# Recognizing a bacterial peptidyl-prolyl isomerase with a helical minibinder

A surface that mixes aromatic rings with charged groups poses a double problem: a partner must cover the nonpolar parts while compensating the polar ones for the water they lose. Here that surface belonged to a bacterial peptidyl-prolyl cis-trans isomerase, and the partner was a 63-residue minibinder. All structures and binding outcomes were computed, and experiments might show otherwise.

Target sequence: MPTTATINTPKGTIEIELFAEDCPETVGNWVKLAKDGFYDGLKFHRVIADFMIQGGCPLGTGTGDPGYKFDDEPSALAKKHTGPGILSMANAGPNTNGSQFFITHVACPWLDGKHGVFGKVTSGQNVVDTIAQGDTMDKVTINEG

Starting binder: MTEEERRVARILRELQREFPLLSKVGMTKFAKWAERRGVSYEIFSGVIERAVDIIERERAANQ

Predicted complex (target, then binder):
Amino acid sequence: MPTTATINTPKGTIEIELFAEDCPETVGNWVKLAKDGFYDGLKFHRVIADFMIQGGCPLGTGTGDPGYKFDDEPSALAKKHTGPGILSMANAGPNTNGSQFFITHVACPWLDGKHGVFGKVTSGQNVVDTIAQGDTMDKVTINEG
Amino acid sequence: MTEEERRVARILRELQREFPLLSKVGMTKFAKWAERRGVSYEIFSGVIERAVDIIERERAANQ
Repeated sequence: MPTTATINTPKGTIEIELFAEDCPETVGNWVKLAKDGFYDGLKFHRVIADFMIQGGCPLGTGTGDPGYKFDDEPSALAKKHTGPGILSMANAGPNTNGSQFFITHVACPWLDGKHGVFGKVTSGQNVVDTIAQGDTMDKVTINEG
Repeated sequence: MTEEERRVARILRELQREFPLLSKVGMTKFAKWAERRGVSYEIFSGVIERAVDIIERERAANQ
């Protein structure tokens, strides 16, 4: 029974499979934040054409965190940014994971080994591809089975 | 400043010479440009991190 997430946005709904068995630390953190309502109403504050959409900053500026950082999970780092719809952790270098994450528009092999991959879009890549900077995550819902 | 940081800075300047407004160009063109020049993923990753900051500033100036 896979752990999944739904992100509701003004542009539509994004459905995501979370790699909870492979990446329990990274997924666990993201799921806890989502269940606490931490992501609800936050923006995709950084959107770069043909690259990715990034969100999850509580300040909406890219400089915020959830009040803690955690180490890179080796299993998440080992996963590759192989195409569109890869869900991965944003960071400020090794072992600086917090709440910020990104979803790819395209394969990003130059990020492999530097950002922990912990999920994949299963529906709504067209929504990911149309998100503009400043668009909100109106609601993030976790489905565990 | 490390040798890697100097390489990143130099490659970024070359990228900006090729594409004076980075915000008008998609990542696919940056990736192809870097591949043709033999830029490693390690260096390109650093270039892109800096390029994203520039793109954001260009967009703010055009708003």

In the starting model, binder Met27, Ala31, Tyr41, Phe44 and Ser45 gathered around target Trp110. Binder Ile48, Val52 and Ile55 lay along target Phe51 and Ile48, while binder Asp53 and Glu56 paired with target Arg46. Every substitution below was made in the binder, and each variant was built from the working design, the best one up to that point.

## The nonpolar patch and its charged border

Introduced into the starting design, Ala31→Glu, Ile55→Leu and Glu56→Asp were predicted to impair binding severely. The variant could not be placed reliably on the target. Ala31 had rested against target Trp110, where a carboxylate may be costly to bury. Leucine may also have fitted target Ile48 differently, and the shorter aspartate may have struggled to reach target Arg46.

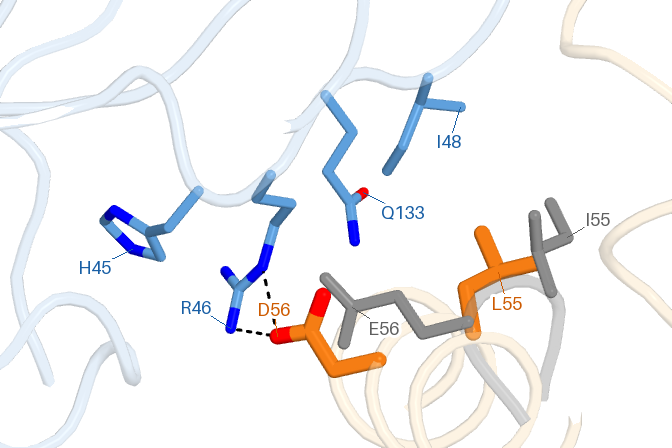
Glu56→Asp and Ile55→Leu near target Arg46 and Ile48, with old side chains gray, new ones orange and target residues blue. Dashes in these pictures mark polar contacts in a single prediction; a bond that most other predictions lack is treated as absent in the text.

Given Met27→Glu and Val52→Ala, the variant was expected to fall far short of the working design. No dependable complex emerged. Met27 had lain against target Asp50, Phe51 and Trp110, so glutamate plausibly brought charge repulsion to a largely nonpolar contact. Alanine offered less surface than valine to target Arg46, Ile48 and Phe51.

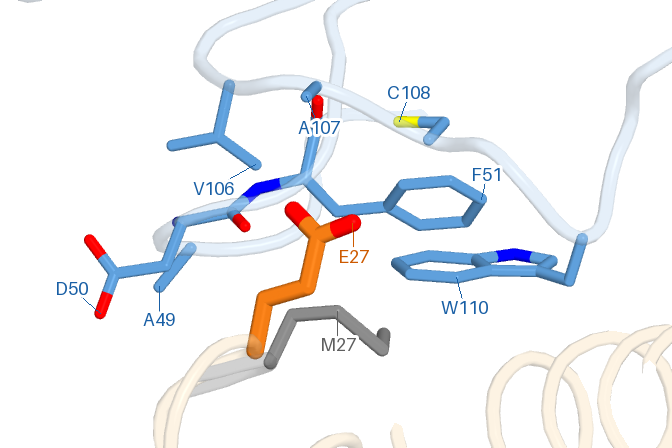
Met27→Glu, overlaid on the earlier pose, with target Asp50, Phe51 and Trp110.

The variant with Tyr41→Asn, Glu42→Tyr and Arg59→Glu was set against the working design, and its predicted binding was far inferior. Its position was uncertain. Tyr41 had covered target Pro109 and Trp110, whereas Glu42 had only grazed target Lys114. Arg59 had donated a hydrogen bond to the backbone of target Val47, something a carboxylate cannot do.

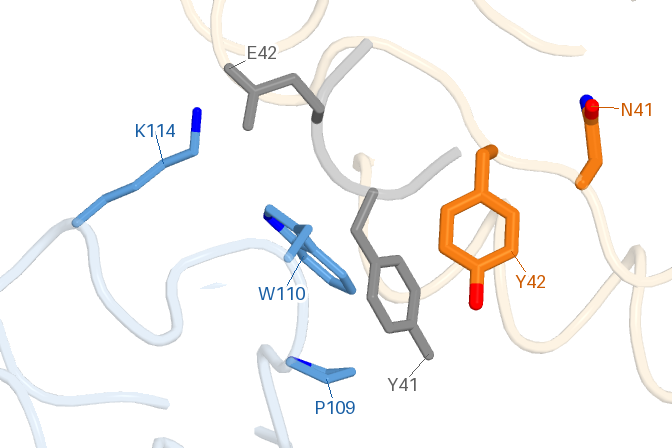
Glu42→Tyr and Tyr41→Asn, overlaid on the earlier pose, with target Pro109, Trp110 and Lys114.

## Around target Trp110 and Phe51

Together, Glu42→Lys and Ser45→Asn sharply weakened computed binding. The model found no convincing arrangement. Ser45 had sat against target Trp110 and Lys114, where asparagine may have been too large, and the new lysine put a like charge near that same Lys114.

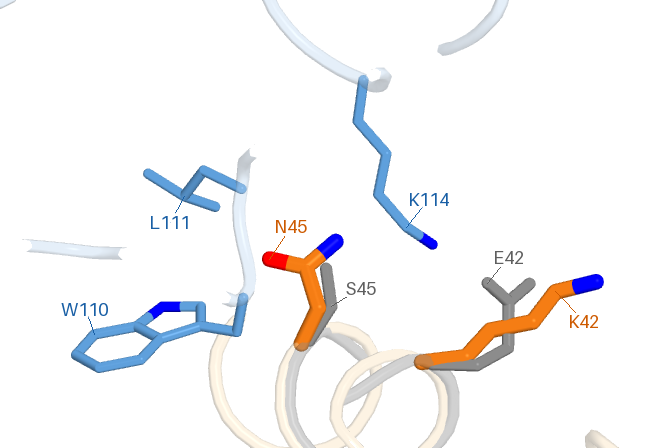
Ser45→Asn and Glu42→Lys, overlaid on the earlier pose, with target Trp110 and Lys114.

With Gly26→His, Met27→Leu and Val52→Gln, binding was expected to lag far behind that of the working design. Without a reliable structure, the cause remained open. Histidine added bulk to a loop skimming target Ala49 and Asp50, leucine replaced a flexible chain with a branched one, and glutamine brought a polar amide toward target Ile48 and Phe51.

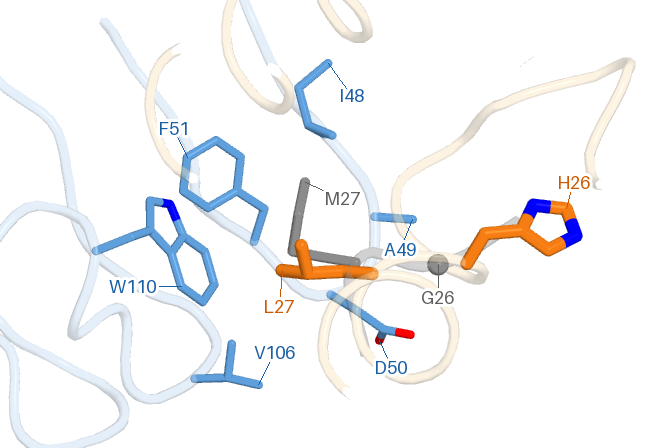
Met27→Leu and Gly26→His, overlaid on the earlier pose, with target Ala49, Asp50, Phe51 and Trp110.

Compared with the working design, the variant carrying Tyr41→Asn, Ser45→Ala and Ile48→Val was far superior in predicted binding, and it became the new working design. All three side chains were smaller. Asn41 kept contact with target Trp110 but no longer covered Pro109, Ala45 still met target Trp110 and Lys114, and Val48 now touched target Trp110 as well as Phe51.

The trimmed helix may have seated more comfortably against the indole ring, although no single substitution could be credited. The gain came despite loss of the salt bridge between binder Asp53 and target Arg46. Tyr41→Asn had also appeared in a much poorer variant, a reminder that a combination says little about each member.

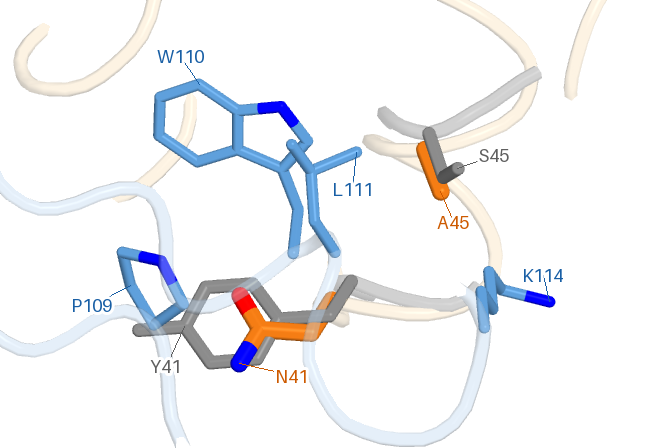
Ser45→Ala and Tyr41→Asn beside target Pro109, Trp110 and Lys114.

Placed in this new working design, Met27→Ile, Val48→Met and Glu56→Trp greatly reduced modelled binding. The geometry of the complex was unresolved. Tryptophan could not preserve the salt bridge to target Arg46, while the other substitutions reshaped two contacts with target Phe51 and Trp110.

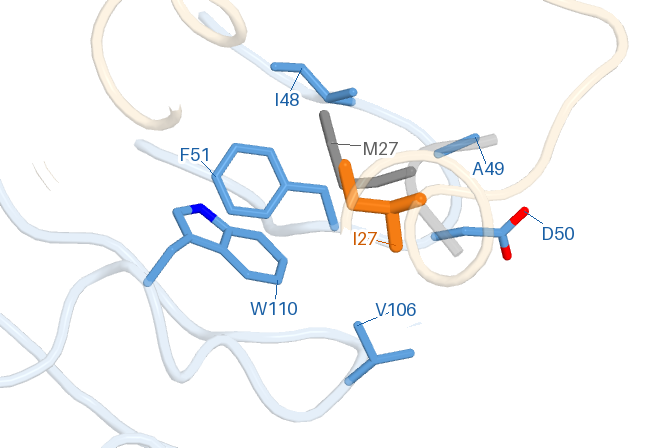
Met27→Ile among target Ala49, Asp50, Phe51 and Trp110.

## From target Asp50 to the neighboring strand

Given Glu3→Ala and Thr28→Ser, the variant was expected to surpass the working design, and both substitutions were carried forward. Thr28 had only brushed target Asp50 and Val106, whereas Ser28 settled against Asp50 and formed a hydrogen bond with it. Removing the methyl group may have freed the hydroxyl to turn toward its partner. Binder position 3 made no persistent target contact before or after, so serine was the likelier contributor, though it was not tested alone.

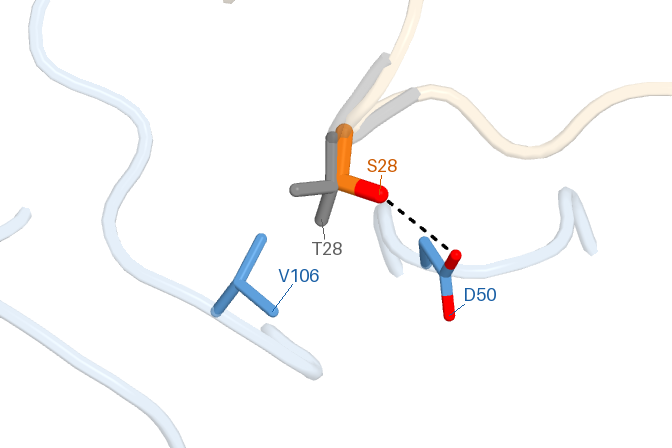
Thr28→Ser beside target Asp50 and Val106.

Against this updated working design, the Val48→Ile and Glu56→Ala variant showed far inferior computed binding. It had no trustworthy placement. Alanine removed the charge that paired with target Arg46, and isoleucine restored bulk beside target Phe51. Since the starting design had accommodated that isoleucine, the missing salt bridge was a reasonable suspect.

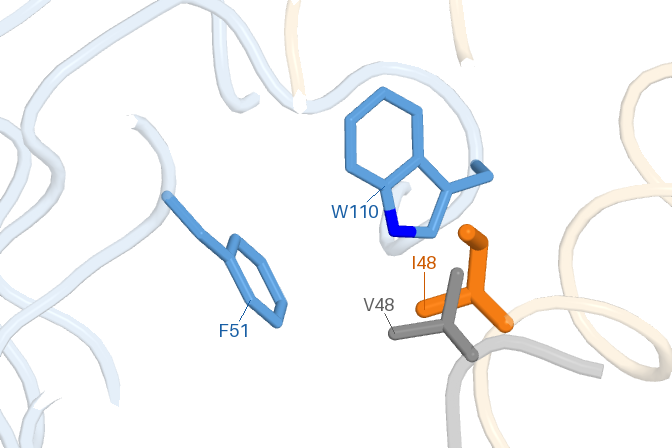
Val48→Ile beside target Phe51 and Trp110.

Swapped into the working design, Ile11→Val, Phe44→Leu and Arg59→Glu strongly impaired predicted binding. Position 11 still lacked a steady target contact, and Leu44 still met target Trp110. Glu59, however, lost the arginine's hydrogen bonds to target Gln133 and the Val47 backbone.

Elsewhere, binder Met27 lost its backbone hydrogen bond with target Ala49, and binder Val52 drew away from target Arg46. Binder Ser28 gained a backbone hydrogen bond to target Asp50 but no longer packed against it. These scattered changes suggested that the binder had shifted, perhaps for want of the arginine tether.

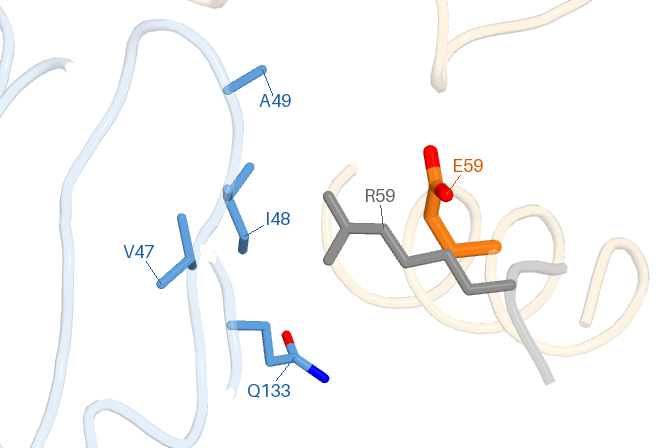
Arg59→Glu near target Val47, Ile48, Ala49 and Gln133.

## The binder's third helix across the aromatic rings

With Asn41→Leu, Phe44→Tyr and Asp53→Lys, the variant was expected to bind much less well than the working design. No clear binding mode was found. The first two substitutions altered the shape and polarity of contacts with target Trp110, and lysine may have been repelled by target Arg46, which Asp53 had lightly touched.

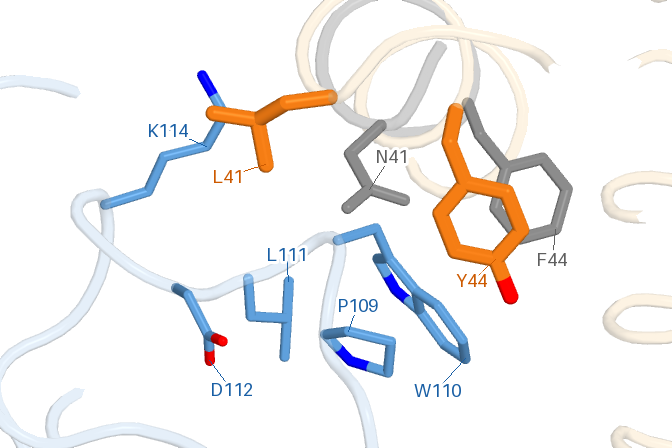
Asn41→Leu and Phe44→Tyr, overlaid on the earlier pose, with target Pro109, Trp110 and Lys114.

The Glu42→Lys and Val48→Pro variant was far inferior to the working design in modelled binding. Its orientation was undetermined. Glu42 had held no steady target contact, but Val48 had faced target Phe51 and Trp110. Proline lacks a backbone amide hydrogen and probably disturbed the helix there.

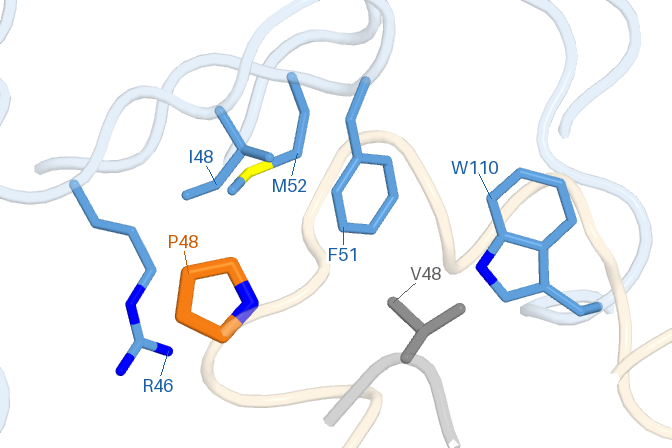
Val48→Pro, overlaid on the earlier pose, with target Phe51 and Trp110.

## Between target Arg46 and Lys114

Introducing Val52→Leu, Ile55→Thr and Glu56→Leu caused a large drop in predicted binding. No credible complex was obtained. Leu52 may have crowded target Arg46, Ile48 and Phe51, threonine offered target Ile48 less nonpolar surface, and Leu56 could not form a salt bridge.

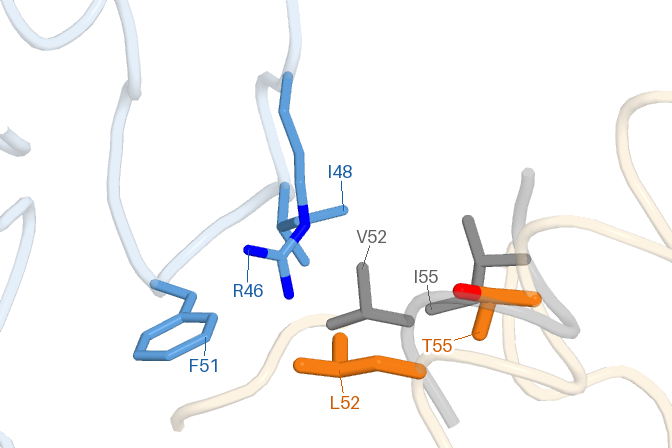
Val52→Leu and Ile55→Thr beside target Arg46, Ile48 and Phe51.

Given Ile55→Arg and Arg59→Met, binding was expected to fall far below that of the working design. Where Ile55 had packed against target Ile48, Arg55 merely skimmed it and Ala49. Met59 lost the hydrogen bonds to target Val47 and Gln133. Binder Asn41 gained one to the backbone of target Pro109, but binder Met27, Ser28 and Val52 suffered the same losses as in the Ile11→Val, Phe44→Leu and Arg59→Glu variant. That recurrence supported a positioning role for Arg59.

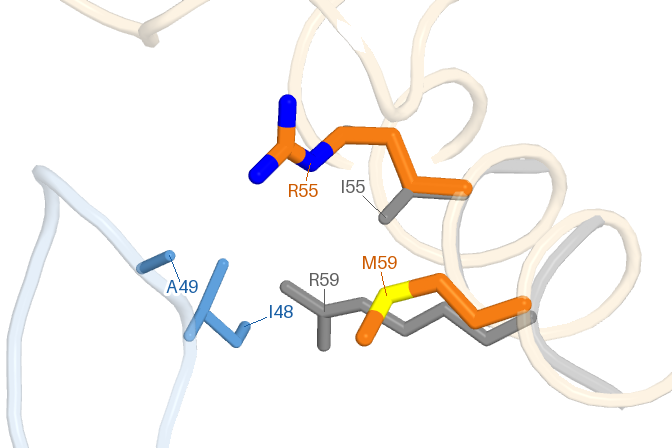
Arg59→Met and Ile55→Arg near target Ile48 and Ala49, with the old binder overlaid on the new pose.

Set against the working design, the Phe44→Leu and Ala45→Val variant had much poorer computed binding. It could not be positioned with confidence. Leu44 had retained contact with target Trp110 in an earlier, also poor, variant. Valine may have added a further difficulty by crowding target Trp110 and Lys114.

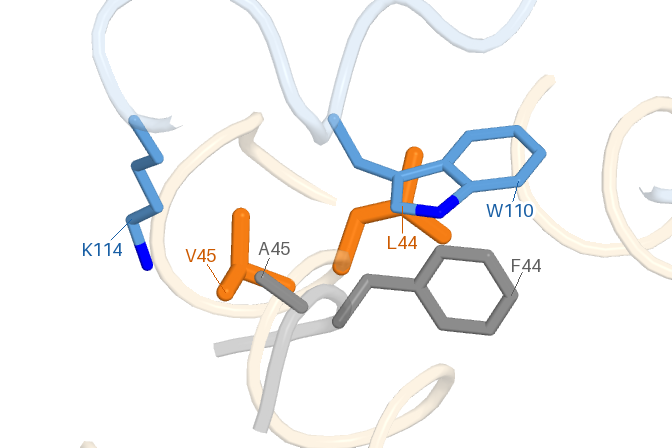
Ala45→Val and Phe44→Leu beside target Trp110 and Lys114.

In the working design, Ile55→Val and Glu56→Gly were predicted to weaken binding greatly. The model settled on no reliable placement. Valine shortened the side chain facing target Ile48, while glycine removed the partner of target Arg46 and may have loosened the helix.

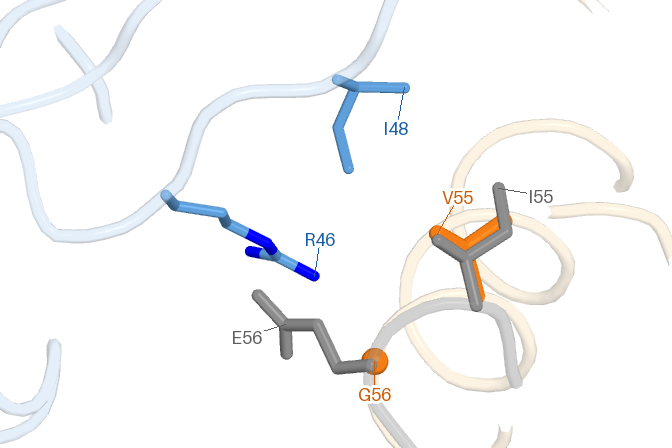
Ile55→Val and Glu56→Gly beside target Arg46 and Ile48.

With Val48→His and Glu56→Arg, the variant was expected to trail the working design by a wide margin. Its binding geometry was uncertain. Histidine brought a larger, polar ring toward target Phe51 and Trp110, and arginine presumably turned attraction to target Arg46 into repulsion.

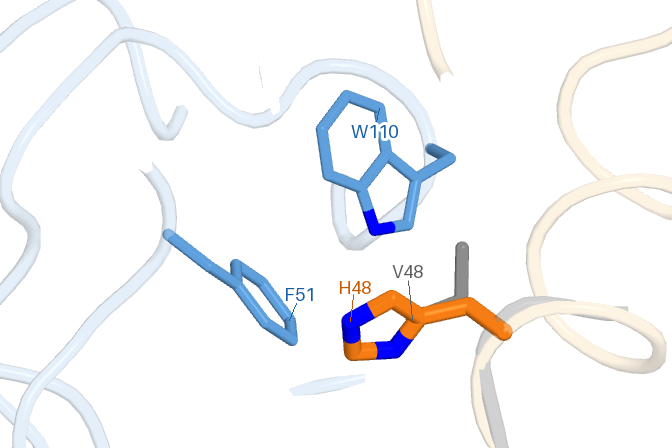
Val48→His, overlaid on the earlier pose, with target Phe51 and Trp110.

## The interface as a whole

The best design carried Glu3→Ala, Thr28→Ser, Tyr41→Asn, Ser45→Ala and Ile48→Val. Its predicted binding was far better than that of the starting design, and its interface was modelled with confidence.

Final binder: MTAEERRVARILRELQREFPLLSKVGMSKFAKWAERRGVSNEIFAGVVERAVDIIERERAANQ

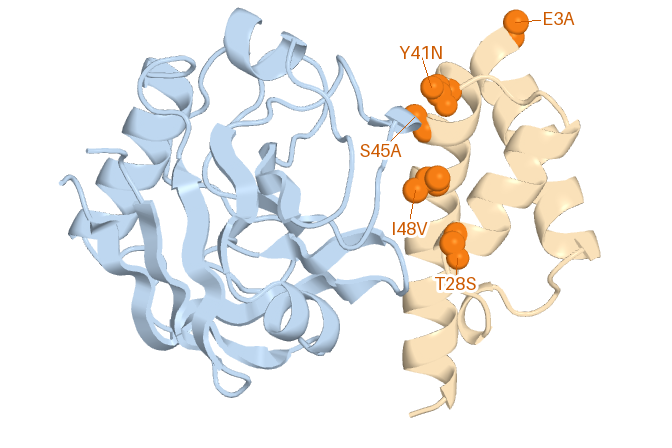
The final complex, with the target pale blue, the binder pale orange and side chains that differ from the start as orange spheres.

Around target Trp110 and Phe51, the predictions favored compact side chains at binder positions 41, 45 and 48 (asparagine, alanine and valine), alongside flexible Met27, small Ala31 and aromatic Phe44. Binder Val52 and Ile55 extended the nonpolar face over target Ile48. Polar contacts framed this core: the Met27 backbone with target Ala49, a small hydroxyl side chain at 28 with target Asp50, glutamate at 56 with target Arg46, and arginine at 59 with target Val47 and Gln133.

The predictions disfavored variants that added bulk at binder positions 45, 48 or 52, put charge against the aromatic patch, introduced proline or glycine into the third helix, or gave up Glu56 or Arg59. Because substitutions always came in groups, each preference remained an inference from combinations.